# Nanobody mutations at a helix-and-loop surface of a grass GDSL esterase/lipase

The binder covers a patch on a GDSL esterase/lipase from Poaceae that is made of the end of a helix, the loop and short strand that follow it, and loops near the C-terminal end of the chain shown. The binder is a nanobody (VHH) of 112 residues. All structures and changes in binding described here are predictions, not measurements.

Target sequence: MDLLFSDSDGFMQNLYNINVRKVILMGLPPVGCAPHFLEEYGSQSGECIDYINNVVIEFNYALRHMSNEFINQHPDSMISYCDTFEGSVDILNNRERYGFVTTTDACCGLGKYGGLIMCVLPQMACGDASTHVWWDEFHPTDAVNRILADNVWSGQHTKMCYPLDLQQMVKLKL

Starting nanobody: EVQLVESGGGLVQAGGSLRLSCVASGIDISNRKIAWYRQPPGNERDWVATIIGGKTGYADSVKGRFTVSRDNAKNTLYLQMNSLEPEDTATYYCWDFFNNIWGQGTLVTVSS

Predicted complex (target, then binder):
């Protein structure tokens, strides 16, 4: 954890030093819902792994706090925090609204949730990846990424970025 | 309920001075990131100046001419505008960054 936070703090300063002023900072998604962790922790009915998600929440809190400190030190910086965790939870809790059949099973992979053995051949994939939240043991499908991108741009499905979405941010001149 | 109310706009001759006020309610501005933006007619909102704590930042186009300050007792942010130019004509807004709240704006017109 300490190395990741040190690297993040130094990274923001490096961007600033090359005159980057507008940043979208994305938090980690609910990794404890990924098929790999469902397999590893023996989820019986596809329940997300609270221990893993609590670690992610702690990391996201520290990341946002470090971002806020940087913003406070640099009057000309404009950084929005995008709560990918909450944006992803919205999808997972509203699968029918978003058109997903499953929130637990990888489209490609082996095991109860497709998260035990990685995707080795594309022919092993499900028939239609757009029906799945997860492509493989760790990665969301393109369908999920498009929803999250829509939220980053304008909060189309749910407000995810604070204080500004990307559309709002690009309209303000520095 | 956070509110920001700008005032002090008006018509001024080029080379003149004007002081804008932004009165805040529902927040304490003493440690908040509050910015002045301006919107020229038919254009996007441009950054003017920001204050947070004891730090200030200014757009290049206003450096040396504009000064942002605050009066914590009155919960008010000020923008002192000197050596005004016609290009400074705009509606001026104050913005509470973290709450994403804008005032309604005050119009400044700088005539030749």
């Amino acid at each position: 954890m300490d190395l990741l936070f040190s690297d993040s703090d130094g990274f923001m300063q490096n961007l600033y030093n090359i005159n980057v002023r507008k940043v979208i900072l994305m938090g980690l998604p609910p990794v404890g819902c990924a098929p790999h962790f469902l397999e590893e922790y023996g989820s019986q009915s596809g329940e997300c792994i609270d221990y893993i998600n609590n670690v992610v929440i702690e990391f996201n809190y520290a990341l946002r706090h470090m971002s806020n400190e940087f913003i406070n030190q640099h009057p000309d910086s404009m950084i929005s925090y995008c709560d990918t965790f909450e944006g992803s939870v919205d999808i997972l809790n509203n699968r029918e609204r978003y058109g997903f059949v499953t929130t637990t099973d990888a489209c490609c992979g082996l095991g109860k949730y497709g998260g035990l053995i990685m995707c080795v051949l594309p022919q092993m994939a499900c028939g239609d990846a757009s029906t799945h939240v997860w492509w493989d043991e760790f990665h969301p499908t393109d369908a999920v990424n498009r929803i999250l991108a829509d939220n980053v741009w304008s909060g189309q499905h749910t407000k995810m970025c604070y204080p500004l979405d990307l559309q709002q941010m690009v309209k303000l001149k520095l | 309920e956070v509110q920001l109310v700008e005032s002090g706009g008006g018509l001024v001759q080029a080379g003149g001075s004007l002081r804008l006020s932004c009165v805040a309610s529902g927040i304490d501005i003493s440690n908040r990131k509050i910015a002045w933006y301006r919107q020229p007619p038919g254009n996007e909102r441009d950054w003017v100046a920001t204050i947070i704590g004891g730090k200030t930042g200014y757009a290049d186009s206003v450096k040396g001419r504009f000064t942002v300050s605050r009066d914590n007792a009155k919960n008010t942010l000020y923008l002192q505008m000197n050596s005004l130019e016609p290009e400074d004509t705009a509606t001026y807004y104050c913005w509470d960054f973290f709450n994403n709240i804008w005032g309604q704006g005050t119009l400044v017109t700088v005539s030749s």

Numbering runs sequentially along each chain and follows no antibody scheme. At the start, the binder's CDR3 lies across target Asn68 and Ile71 on the helix, Met78 on the strand, and loop residues Pro163, Leu164 and Leu172. CDR1 and CDR2 meet the end of the helix and the loop around target Pro75, while framework residues hold the target's tail, Leu172 to Leu174. Each trial makes one mutation in the working design, meaning the best design so far, and is compared with it.

## CDR3 on the helix

Trial 1 is p.Phe98Trp. When it is applied, binding to the target is predicted to strengthen. Binder Phe98 in CDR3 rests against target Asn68 and Ile71, and tryptophan keeps both partners. Elsewhere, binder Ile52 picks up target Pro75 and binder Asn100 picks up target Leu164. The larger indole ring may cover the helix surface more fully, although these neighbouring adjustments could also contribute. Trp98 is carried forward.

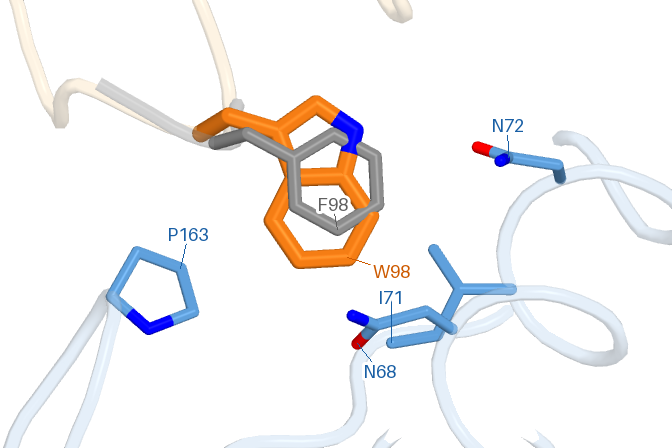
The p.Phe98Trp site, with the old side chain in gray, the new one in orange, and target Asn68, Ile71, Asn72 and Pro163 in blue. Each close-up shows one of several predicted models, with close polar atoms joined by dashes; the description keeps to bonds found in a majority of the models.

## CDR1 and CDR2 at the Pro75 loop

Trial 2 is p.Gly57Asn, which likely loses to the working design on predicted binding. Gly57 in CDR2 only grazes target Pro75, whereas asparagine lies against target Asp76 and hydrogen bonds to it.

The surroundings shift as well. Binder Trp47 loses Asp76, binder Lys33 trades its hydrogen bond to the Ile71 backbone for one to the Pro75 backbone, and binder Lys55 reaches Pro75. At the tail, binder Tyr37 replaces Arg45 in bonding to the backbone of target Lys173. The new bond to Asp76 may not repay this rearrangement, and Gly57 stays.

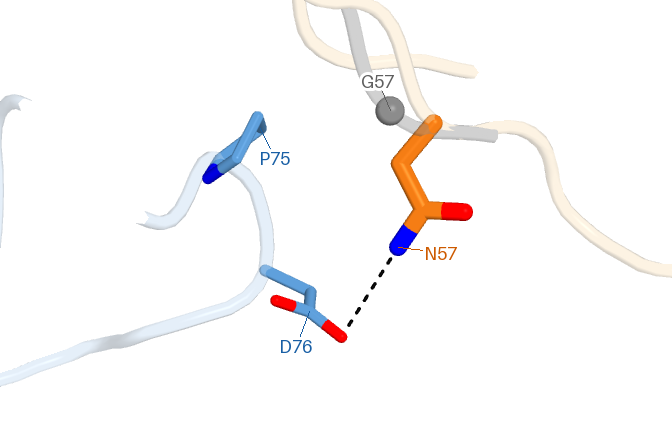
Mutation p.Gly57Asn beside target Pro75 and Asp76.

Trial 3 is p.Lys33Arg, and the modelled interaction loses strength against the working design. Lys33 in CDR1 donates hydrogen bonds to the backbone of target Ile71, His74 and Ser77, and leans on Ile71 and Pro75. Arginine bonds to the backbone of Ile71, Pro75 and Ser77 but no longer packs against Ile71, and binder Phe97 loses target Met78. Lysine's compact ammonium group probably suits the carbonyls at this helix end better than a broad, flat guanidinium does. Lys33 is kept.

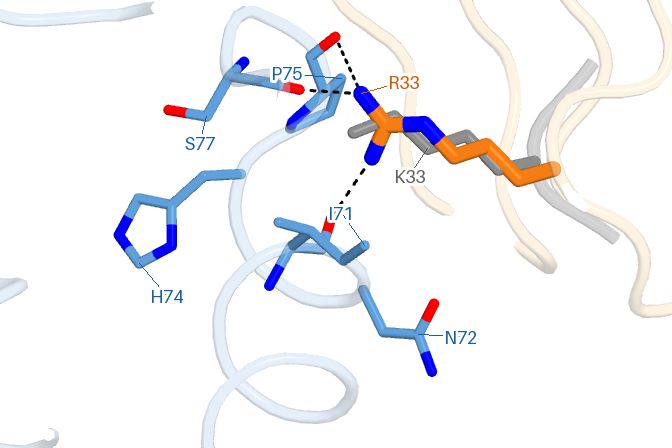
Mutation p.Lys33Arg among target Ile71, Asn72, His74, Pro75 and Ser77.

## CDR3 around Met78 and Pro163

Trial 4, p.Phe97Leu, comes out as a large predicted setback. Binder Phe97 sits among target Ile71, Met78 and Pro163, a nonpolar cluster where helix, strand and loop meet. With leucine, the nanobody cannot be placed reliably on the target, so there are no new contacts to read. Leucine is hydrophobic too, but it may lack the reach and flat face needed to span the cluster. Phe97 stays.

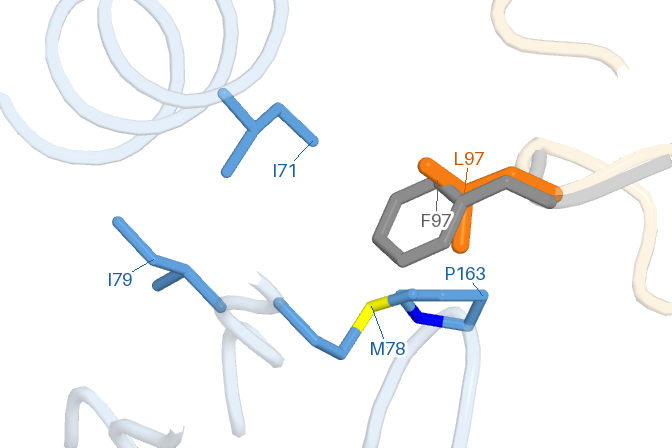
Mutation p.Phe97Leu with target Ile71, Met78, Ile79 and Pro163.

In trial 5, p.Phe97Ser is applied, and the hold on the target is expected to weaken sharply. No dependable binding geometry emerges for this variant. Serine replaces the ring that touches target Ile71, Met78 and Pro163 with a small hydroxyl, which would presumably leave that nonpolar surface poorly covered. The mutation is dropped.

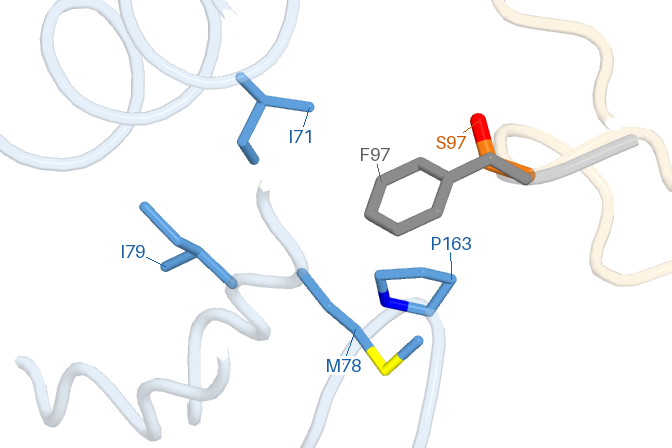
The p.Phe97Ser variant laid onto the earlier design's pose, near target Ile71, Met78, Ile79 and Pro163.

Against the working design, p.Phe97Met in trial 6 likely loses heavily on computed binding. Methionine is long, flexible and nonpolar, and could in principle reach the partners of Phe97, yet the model of the complex is too uncertain to show any such contacts. Together with leucine, this suggests that shape and rigidity matter here as well as hydrophobicity. The working design is unchanged.

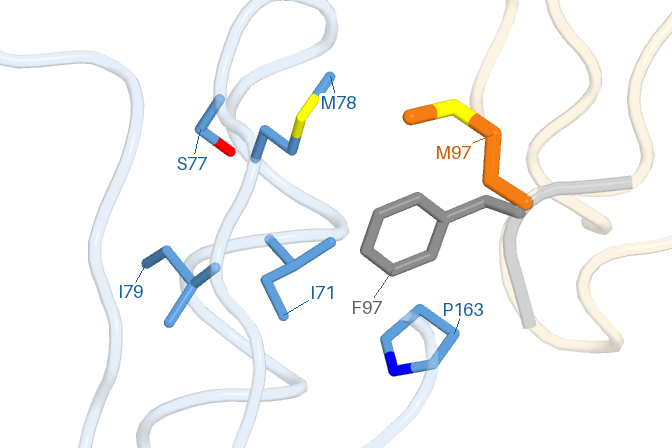
The p.Phe97Met variant overlaid on the earlier pose, with target Ile71, Ser77, Met78, Ile79 and Pro163.

In trial 7, the predicted interaction of the p.Asn100Tyr variant loses a great deal of strength. In the working design, CDR3 residue Asn100 lies against target Leu164. The tyrosine variant has no trustworthy placement, so contacts cannot explain the loss. A bulky ring may crowd this edge of the site or alter the shape of CDR3. Asn100 is retained.

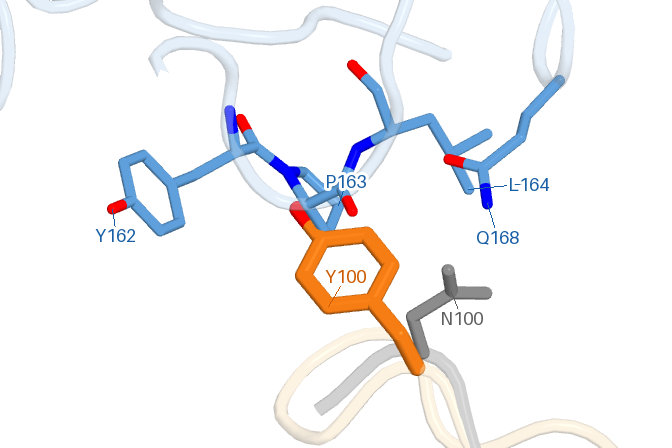
The p.Asn100Tyr variant laid onto the earlier pose, beside target Tyr162, Pro163, Leu164 and Gln168.

Trial 8, p.Phe97Lys, amounts to a major setback in predicted binding. The packing of Phe97 against target Ile71, Met78 and Pro163 gives way to a complex with no well-defined arrangement. Lysine removes the ring and would bring a charge into nonpolar surroundings, where shedding its water is probably costly. It is not adopted.

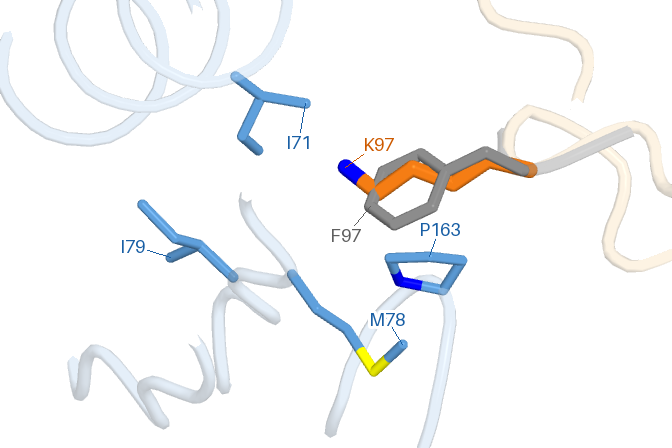
The p.Phe97Lys variant superposed on the earlier pose, with target Ile71, Met78, Ile79 and Pro163.

## The CDRs around the end of the helix

When p.Ile52Val is applied in trial 9, modelled binding strengthens. Ile52 in CDR2 touches target Asn72 and Pro75, and valine keeps both contacts while being one carbon smaller. Nearby, binder Lys55 gains contact with Pro75. One reading is that the shorter branched side chain lets CDR2 settle more comfortably against the loop. Val52 joins Trp98 in the working design.

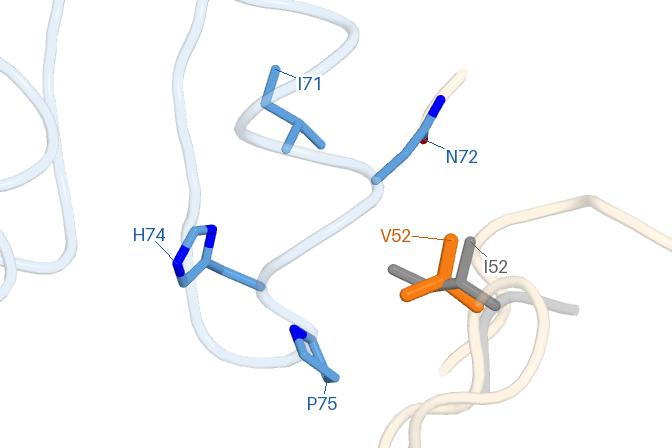
Mutation p.Ile52Val next to target Ile71, Asn72, His74 and Pro75.

Trial 10 is p.Trp98Val, which is expected to lose to the working design on binding. In the current model, Trp98 lies on target Asn68 and Ile71 and also hydrogen bonds to Asn72. Valine gives up all of these and merely brushes target Pro163. A salt bridge appears between binder Asp46 and target Lys173, but apparently does not make up for the uncovered helix. Trp98 stays.

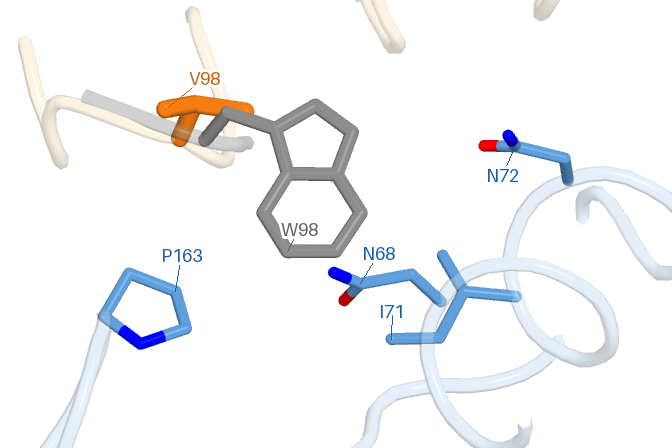
Mutation p.Trp98Val with target Asn68, Ile71, Asn72 and Pro163.

In trial 11, the computed interaction of the p.Arg32Gln variant gains strength over the working design. Neither arginine nor glutamine at this CDR1 position makes lasting contact with the target. The differences appear in the binder's framework, where Tyr37 gains a hydrogen bond to the backbone of target Lys173 and Asp46 gains a salt bridge to its side chain.

Removing a positive charge next to binder Lys33 might change how CDR1, and with it the whole nanobody, is seated. Local contacts do not explain the gain, however. Gln32 is carried forward with Val52 and Trp98.

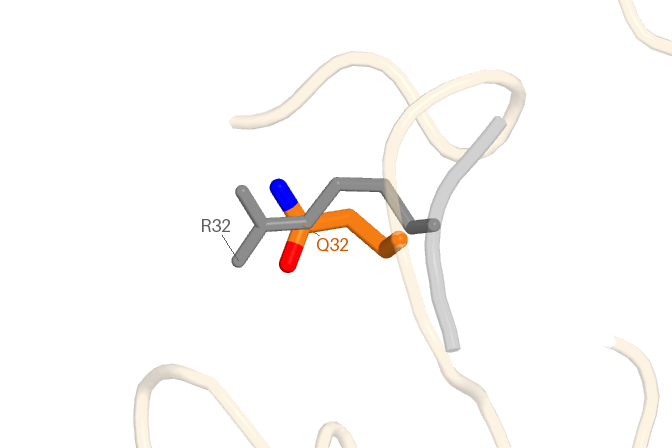
Mutation p.Arg32Gln, with no target residue close enough to be drawn.

## CDR3 on either side of Ile71

Trial 12 applies p.Phe97Leu to the updated working design, and the prediction is a large setback. This time leucine can be placed, and it touches target Ile71, Met78 and Pro163 just as phenylalanine does. The identity of the partners therefore does not account for the loss. Leucine may reach the same residues while filling the space between them less well. Phe97 is kept.

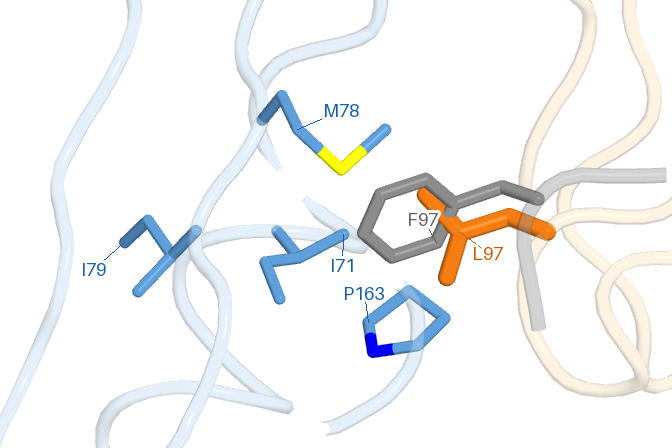
Mutation p.Phe97Leu among target Ile71, Met78, Ile79 and Pro163.

With p.Trp98Tyr applied in trial 13, binding is predicted to weaken. Tyrosine hydrogen bonds to target Asn72 but lacks the packing of Trp98 against Asn68 and Ile71. Binder Tyr37 also loses its contact with target Leu172. An aromatic ring with a polar tip seems to be worth less here than broad coverage of the helix, and the working design keeps Trp98.

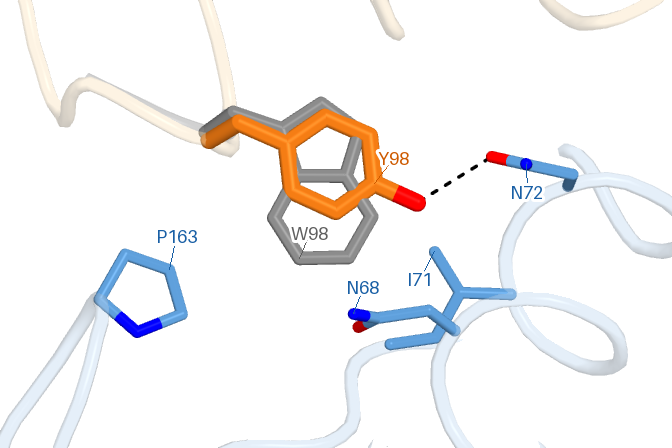
Mutation p.Trp98Tyr beside target Asn68, Ile71, Asn72 and Pro163.

Against the working design, p.Trp98Ser in trial 14 likely loses by a wide margin on modelled binding. The contacts with target Asn68 and Ile71 disappear, leaving only a glancing approach to Pro163. Serine offers the least nonpolar surface of the residues tried at this position, which fits the idea that covering the helix is what counts. The mutation is discarded.

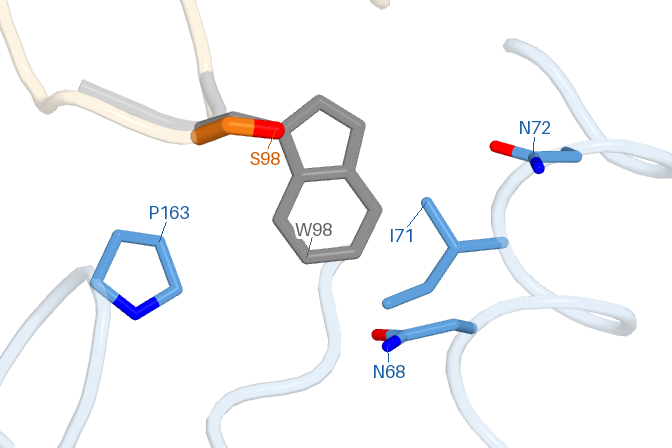
Mutation p.Trp98Ser with target Asn68, Ile71, Asn72 and Pro163.

In trial 15, the interaction made by the p.Phe97Arg variant is predicted to lose much of its strength. Its position on the target is too uncertain to tell what replaces the contacts of Phe97 with Ile71, Met78 and Pro163. Arginine has a flat end group, but that group is charged and sits on a long flexible chain, so it is probably a poor stand-in for a phenyl ring. Phe97 remains.

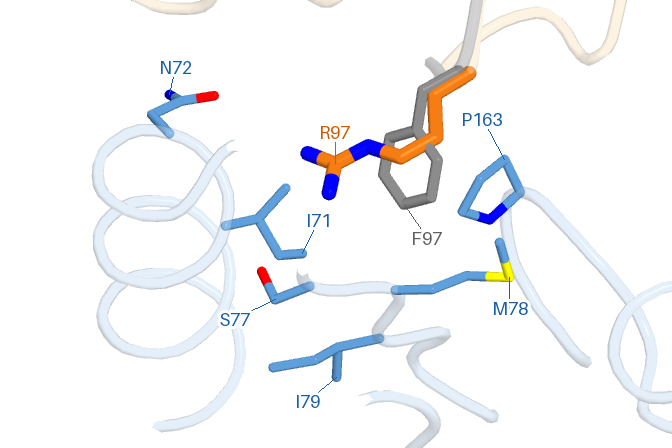
The p.Phe97Arg variant laid onto the earlier pose, with target Ile71, Asn72, Ser77, Met78, Ile79 and Pro163.

## CDR2 beside Asn72 and Pro75

Trial 16, p.Val52Ile, is a large setback in computed binding. It restores the starting residue, now in the presence of Gln32. Both side chains touch target Asn72 and Pro75, but at the tail the hydrogen bond from binder Tyr37 to the Lys173 backbone gives way to a backbone bond from binder Arg45. The direction agrees with trial 9 and suggests that the extra carbon affects seating, though the contacts do not explain the size of the loss. Val52 stays.

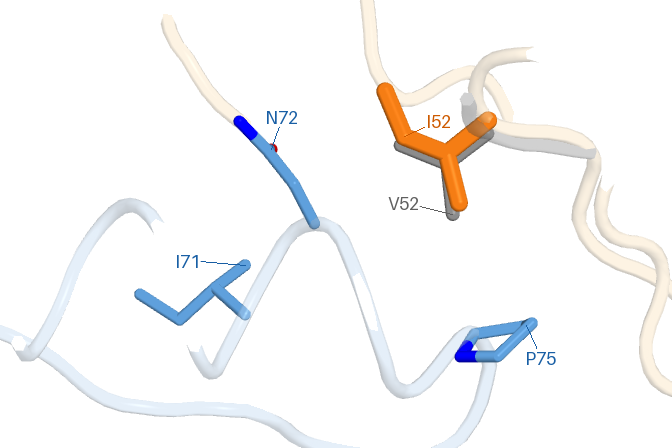
Mutation p.Val52Ile next to target Ile71, Asn72 and Pro75.

When p.Thr56Ile is applied in trial 17, binding is expected to persist about unchanged. Threonine and isoleucine at this CDR2 position both just skim target Pro75. The side chain probably lies too far toward the rim for added hydrophobicity to matter. The working design keeps Thr56.

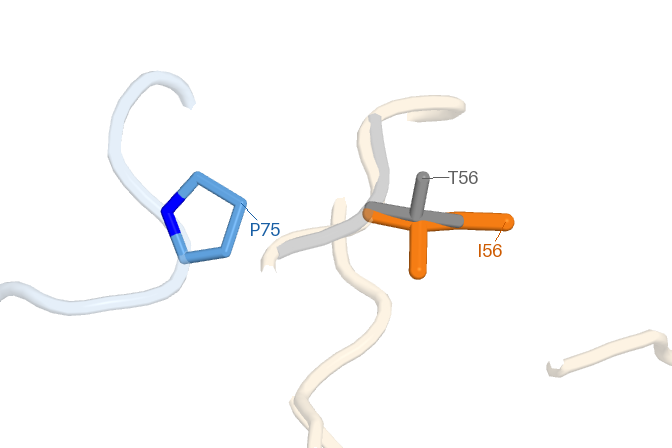
Mutation p.Thr56Ile near target Pro75.

Trial 18 is p.Val52Asn, which likely falls far behind the working design on predicted binding. Asparagine stays against target Asn72 and hydrogen bonds to both its backbone and its side chain. It loses valine's contact with Pro75, however, and binder Tyr37 loses its bond to the backbone of target Lys173. The new bonds may do little more than replace bonds to water, at the price of nonpolar packing on the proline. Val52 is retained.

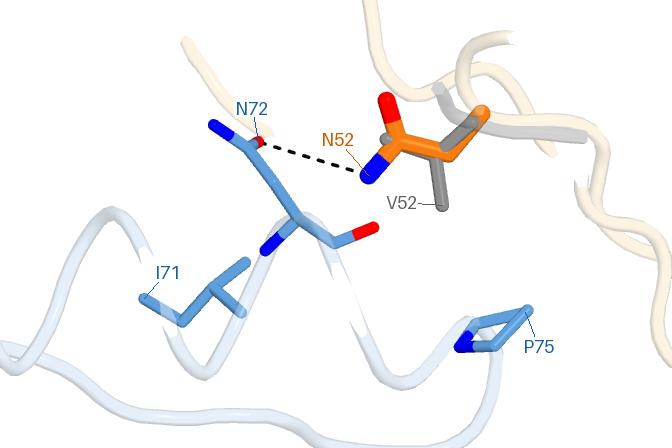
Mutation p.Val52Asn with target Ile71, Asn72 and Pro75.

## The whole interface

The best design overall is p.Arg32Gln/p.Ile52Val/p.Phe98Trp. It is predicted to bind far better than the starting nanobody, and its interface is modelled with confidence.

Final nanobody: EVQLVESGGGLVQAGGSLRLSCVASGIDISNQKIAWYRQPPGNERDWVATIVGGKTGYADSVKGRFTVSRDNAKNTLYLQMNSLEPEDTATYYCWDFWNNIWGQGTLVTVSS

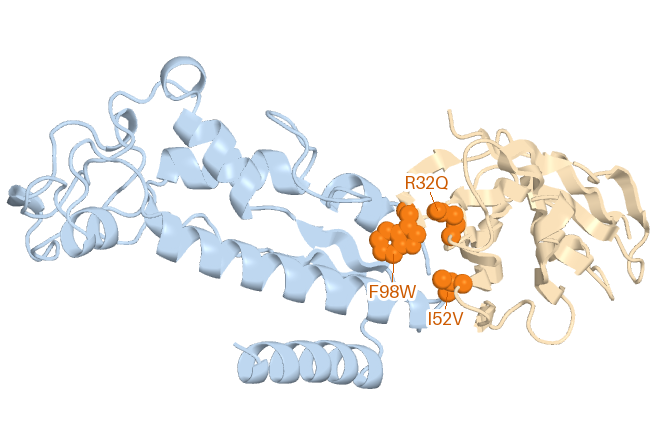
The whole final complex, with the target in pale blue, the binder in pale orange and the side chains of p.Arg32Gln/p.Ile52Val/p.Phe98Trp as orange spheres.

The predictions favor a pair of aromatic CDR3 residues around target Ile71. Binder position 97 is best as phenylalanine, spanning Ile71, Met78 and Pro163, and the aliphatic, polar and charged replacements tried all fare far worse. Position 98 does best with tryptophan spread over Asn68 and Ile71. At the end of the helix, the models prefer lysine at binder position 33 for bonding to the target backbone, and a small nonpolar valine at position 52 against Asn72 and Pro75.

Around this core, they favor glutamine over arginine at binder position 32, glycine over asparagine at 57 and asparagine over tyrosine at 100, while position 56 accepts threonine or isoleucine. Binder Tyr37, Asp46, Trp47, Trp95 and Trp102 hold the target's tail in the final model, although no trial mutates them.

On these predictions, the changes to avoid are shrinking either aromatic residue, putting a charge at position 97, adding bulk at 52 or 100, and giving up nonpolar packing in exchange for a new hydrogen bond.